Editing a nanobody against CsgE

A tryptophan on a loop marks this site on CsgE, a curli assembly and transport protein from Pseudomonas citronellolis. Nearby lie a strand and a helix, each carrying an arginine. All structures and binding effects here come from computer modelling, not measurement.

Target: MNPALALLLCLLLLTPASGRAGEEDELNGFIVDDTISHIGHDFYRFFSERLRDSSRLDFNLVVRERPSARWGSLVWVEFQQRVLYREFLAPNTAELKTVAYAAADRVAQAVVRQRLENLLQDTTDIERDEL

Starting nanobody: QVQLVETGGGLVQPGGSLRLSCTASGFTVKLNAITWYRQAPGKQRELVAVIYPGDDKTNYTDSVRGRFTISRDNTKNMVYLQMNSLKPEDTAVYYCNVPSYDSWGQGTQVTVSS

This is the structural model for those sequences.
């Protein structure tokens, strides 16, 4: 084998093919922490941990809170300005991780449902025009 | 489908007791806050009691604190309001609510009169 040809082939193999890493790099959603209190921030952390571990986060969420000294904190999760989840939390909820994980699972399913409904509306409009 | 059904209302004398029940379906009472509201004739609906998700922490409006007890049974998926030392001022329609689903029961009438 020609040593010049072998060297040229080695140089071609040095091109970074890793720049074509899969479509997973295009799934860059984020979850905004718009909470206020310690329990709100703790809910956000558990919620976000679960959601990133259990779904391909290709959408954006906002976690919001309205604290109340009398009744505890109202927390809610928004997707495209729609409330997909809300809950009252005591200031010192011992099982907060379990509550936040269940919330994340519920929100993930709700986002999938909402996106499917949006897609079906758009598809229905297109097919109606073609008939 | 999220549903709440209240039962246990009725007529009782002052100083008596009633236990209201809220039967839930379509969600788990352990993982959601459940609230009791009441609405007296000619008045706005008011929050009476809450049981928080997870652990069994509770809170009450001042006028019922020490007389009313909210509790839940996670195996039956039910929430209760034990009402002791009832007063005529407690006369109202009582509603259970799950804020997480913005869902209400139909209400149960409690009447306290001699």

Numbering is sequential along each chain, not by an antibody scheme. Edits are always to the nanobody, and each design is built on and compared with the best design so far, initially the starting one.

In CDR2, Y52 hydrogen-bonds to the backbone of that tryptophan, target W71, and packs against target W71, F88, L89 and A90. Would Y52V hurt binding?

Result: Yes, it is predicted to hurt badly. Valine keeps only the F88 and A90 contacts, probably because it is too short to reach W71.

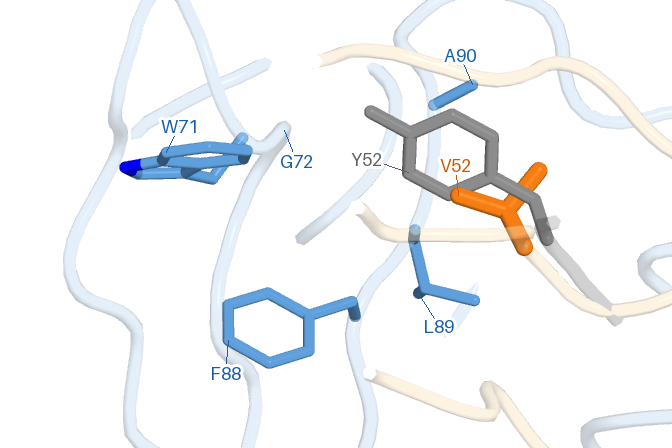
Y52V beside target W71, F88, L89 and A90, with the old side chain gray, the new one orange and target residues blue. Throughout, dashed lines are the polar contacts of just the one model drawn; the description keeps to bonds found in a majority of the models.

In CDR3, P99 rests on target F88 and makes a backbone hydrogen bond to target R86, while Y101 packs against and hydrogen-bonds to target R106. Would P99Q with Y101F outcompete the starting design?

Result: No, it is predicted to lose heavily. Both leave their partners, Q99 meeting target V112 and F101 grazing target S54 and R56, which suggests a displaced binder.

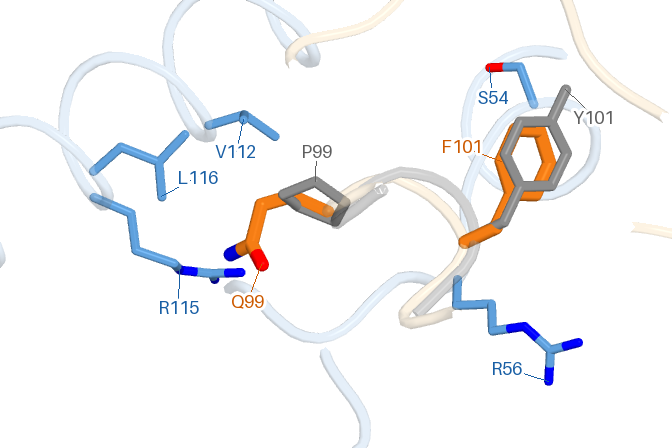
P99Q and Y101F, binders superimposed, with target S54, R56 and V112.

N59 in CDR2 hydrogen-bonds to the target R70 backbone and lies against target W71. Would N59I, together with P99S beside target F88, mature affinity?

Result: No, predicted affinity erodes sharply. I59 touches both residues but cannot form the hydrogen bond. S99 adds one to target E87, yet nanobody S100 loses its bond to target R86. Either edit could be responsible.

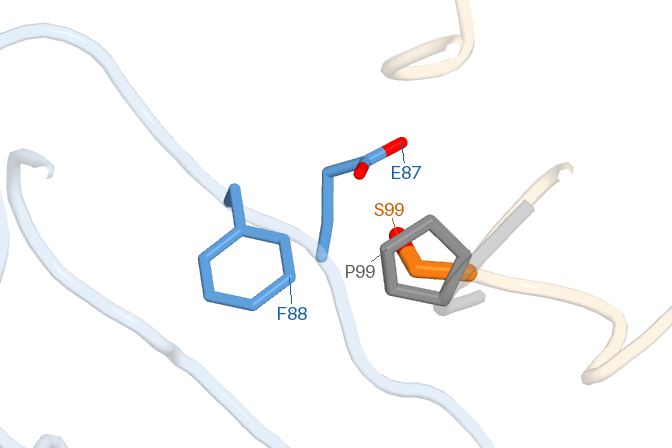
P99S with target E87 and F88.

D55 in CDR2 hydrogen-bonds to the target A94 backbone, and S100 in CDR3 to target R86 and R106. How do D55N and S100A alter recognition?

Result: Predicted recognition worsens. N55 only brushes its loop. A100 touches target Y85 and keeps backbone bonds but has no hydroxyl for R106. The lost polar contacts may explain the decline.

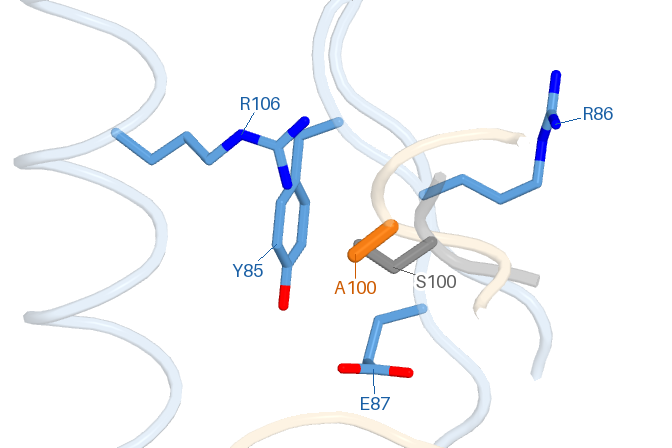
S100A with target Y85, R86, E87 and R106.

G54 in CDR2 just grazes target E95 and V99. What, follows from G54R plus N59G, at the position bonded to target R70?

Result: Decline, predicted to be large. The model cannot place this binder reliably, so contacts offer no explanation.

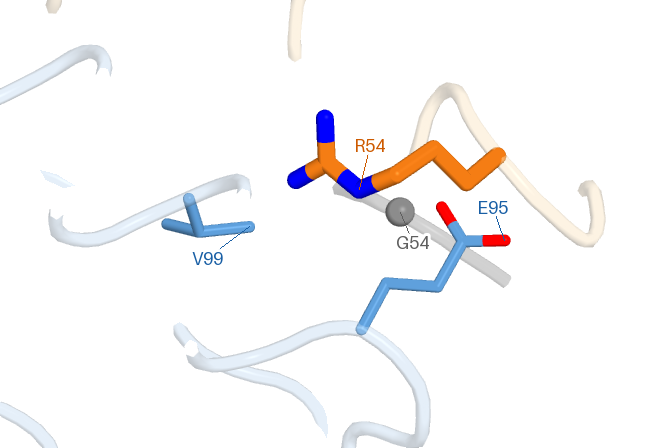
G54R with target E95 and V99.

D102 in CDR3 forms a salt bridge with target R86, which P99 also contacts. Would P99G with D102E hurt binding?

Result: Yes, it is expected to hurt. E102 keeps the bridge, but G99 leaves target F88, and nanobody S100 and Y101 lose hydrogen bonds. Glycine may loosen the loop, though its effect is not isolated.

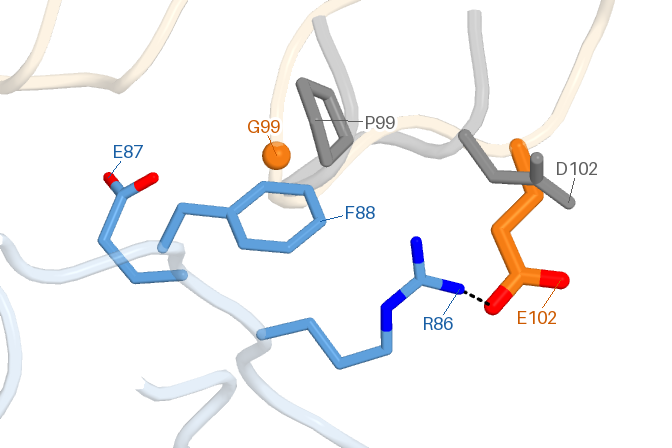
P99G and D102E with target R86, E87 and F88.

In CDR1, L31 lightly touches target E87, T98 and A102, and N32 hydrogen-bonds to target R106. Would L31I with N32D outcompete the best design so far?

Result: No, it is predicted to lose by far. The binder sits differently, with I31 making no lasting contact and D32 skimming target Q109. A negative charge near an arginine evidently guarantees nothing.

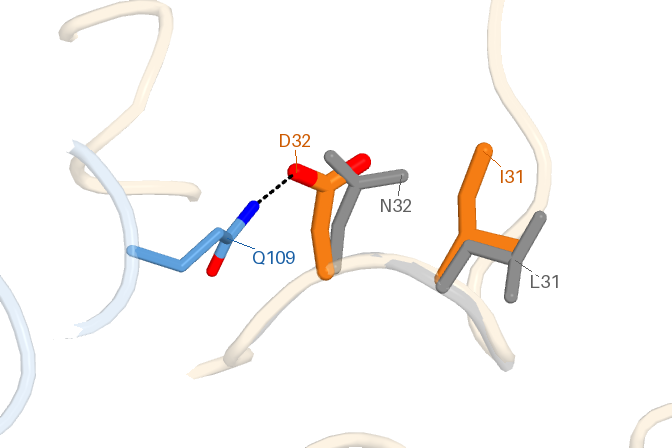
L31I and N32D, binders superimposed, with target Q109.

Y52 and Y101 pack and hydrogen-bond at target W71 and R106, respectively. Would Y52L with Y101L mature affinity?

Result: No, predicted affinity falls steeply, and no dependable pose emerges. Removing two aromatic rings may cost too much packing.

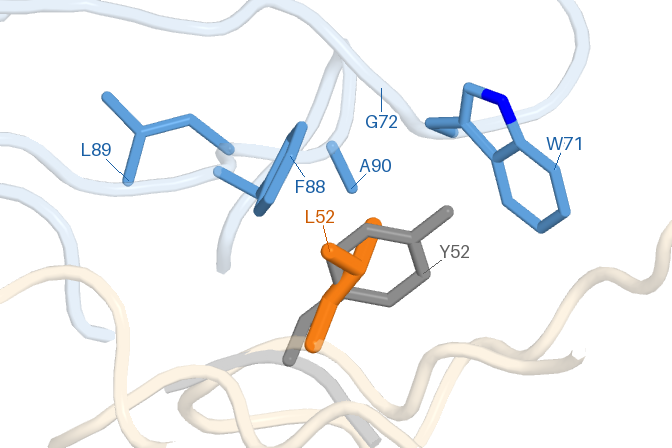
Y52L with target W71, F88, L89 and A90.

How does G54P, replacing the glycine that skims target E95 and V99, alter recognition?

Result: Modelled recognition worsens. Proline packs against both, but nanobody K30 loses its salt bridge to E95, and nanobody N32 and P53 also lose contacts. The rigid ring may disturb its neighbours.

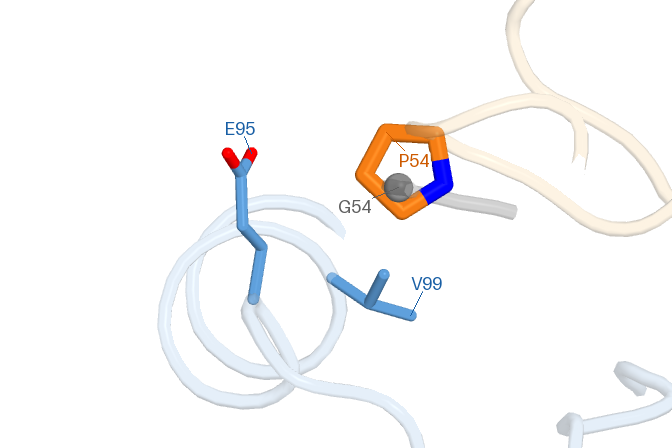
G54P with target E95 and V99.

D55 and N59 bond to the target backbone at A94 and R70. What verdict describes D55N with N59F?

Result: Decline, by prediction. Both bonds go. F59 lies against target R70 and W71, but nanobody L47, V50 and T61 lose touch with W71, perhaps crowded out by the ring.

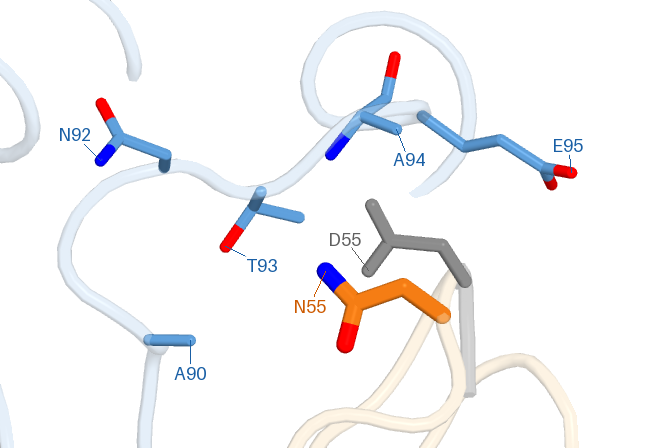
D55N with target N92, T93 and A94.

Would Y52W, enlarging the ring set against target W71 and F88, hurt binding?

Result: Yes, severely in the prediction, with no trustworthy pose. Tryptophan may be too bulky here, and it lacks tyrosine's hydroxyl.

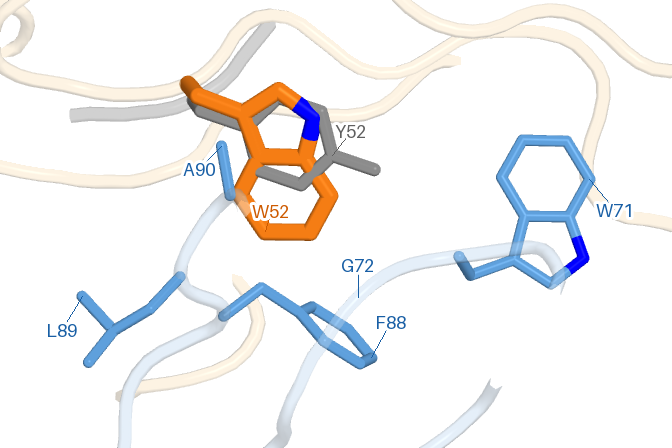
Y52W, binders superimposed, with target W71, F88, L89 and A90.

K30 in CDR1 pairs with target E95, and Y52 spans target W71 to A90. Would K30R with Y52L outcompete the best design so far?

Result: No, it is predicted to trail far behind. R30 keeps the salt bridge, while L52 touches only target F88 and A90. The likeness to Y52V suggests that losing tyrosine is the problem.

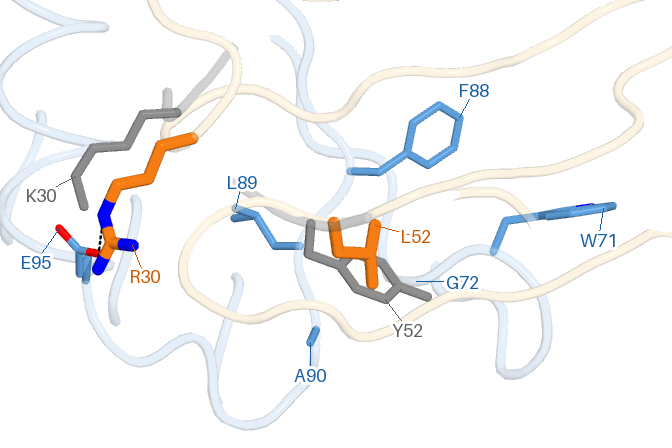
K30R and Y52L with target W71, F88, A90 and E95.

V50 in CDR2 packs against target W71, as does N59 alongside its bond to target R70. Would V50R with N59H mature affinity?

Result: Yes, predicted affinity improves, and both edits carry forward. R50 retains the W71 packing, bonds to its backbone and reaches target F88. H59 keeps the R70 bond and adds packing there. These gains apparently outweigh losses that include the salt bridge from nanobody D62 to R70.

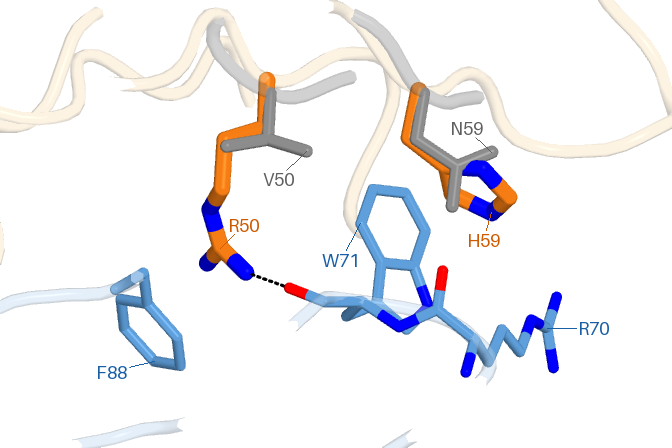
V50R and N59H with target R70, W71 and F88.

Y101 both packs against and hydrogen-bonds to target R106. How does Y101F alone alter recognition?

Result: Predicted recognition is about unchanged, and the edit is not kept. F101 retains only the packing, suggesting that the hydroxyl adds little.

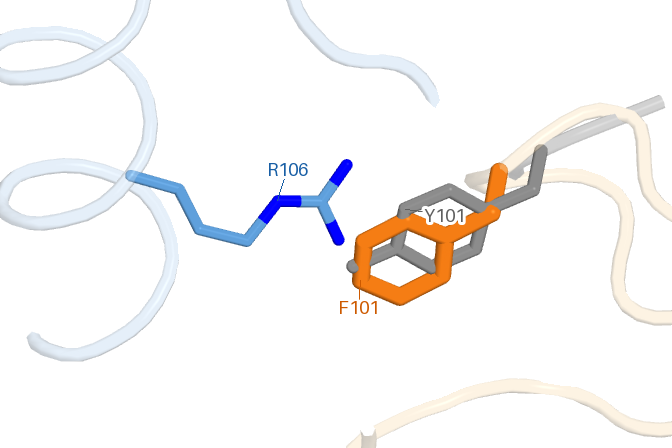
Y101F with target R106.

H59 bonds to the target R70 backbone and packs against target R70 and W71. What does H59N do?

Result: Improvement, as modelled, and it carries forward. Asparagine keeps the bond and the W71 contact but gives up packing on R70, so the contacts do not explain the gain.

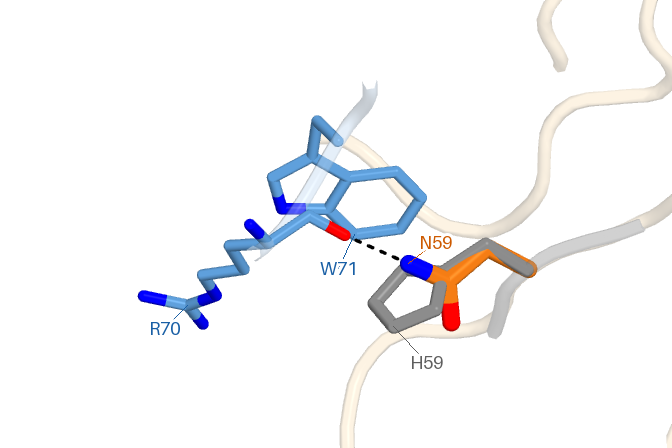
H59N with target R70 and W71.

Would P99H, at the proline contacting target R86 and F88, hurt binding?

Result: No, little effect is predicted, and proline stays. Histidine keeps the backbone bond and packs against target L74, R86 and F88, so its ring may stand in for proline's.

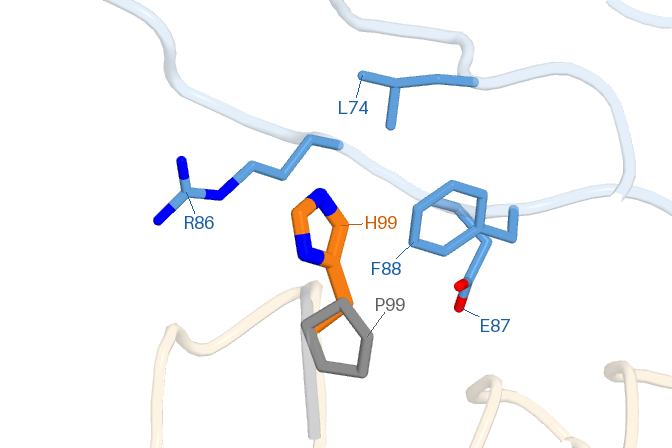
P99H with target L74, R86 and F88.

The best design overall differs from the start only by V50R, which therefore earns the credit. It is predicted to bind far better, with a confidently modelled interface.

Final nanobody: QVQLVETGGGLVQPGGSLRLSCTASGFTVKLNAITWYRQAPGKQRELVARIYPGDDKTNYTDSVRGRFTISRDNTKNMVYLQMNSLKPEDTAVYYCNVPSYDSWGQGTQVTVSS

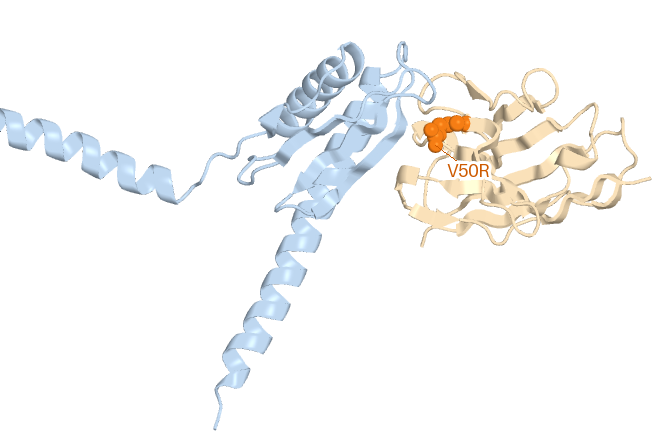
The final complex, with the target pale blue, the nanobody pale orange and the changed side chain as orange spheres.

What does this target want? The predictions favor side chains that pack around target W71 and F88 while hydrogen-bonding to the loop's backbone. On the nanobody, that means arginine at 50, tyrosine at 52 and asparagine at 59. In CDR3 they favor proline or histidine at 99 and an aromatic ring at 101 against target R106. The best design also keeps nanobody K30 and D102 paired with target E95 and R86, and the hydrogen bonds of nanobody D55 and S100, though none of these was edited alone.

The predictions argue against replacing nanobody Y52 with valine, leucine or tryptophan, or G54 with proline. More tentatively, since these edits came in pairs, they disfavor D55N, changing L31 and N32 together, and side chains at 59 that cannot hydrogen-bond.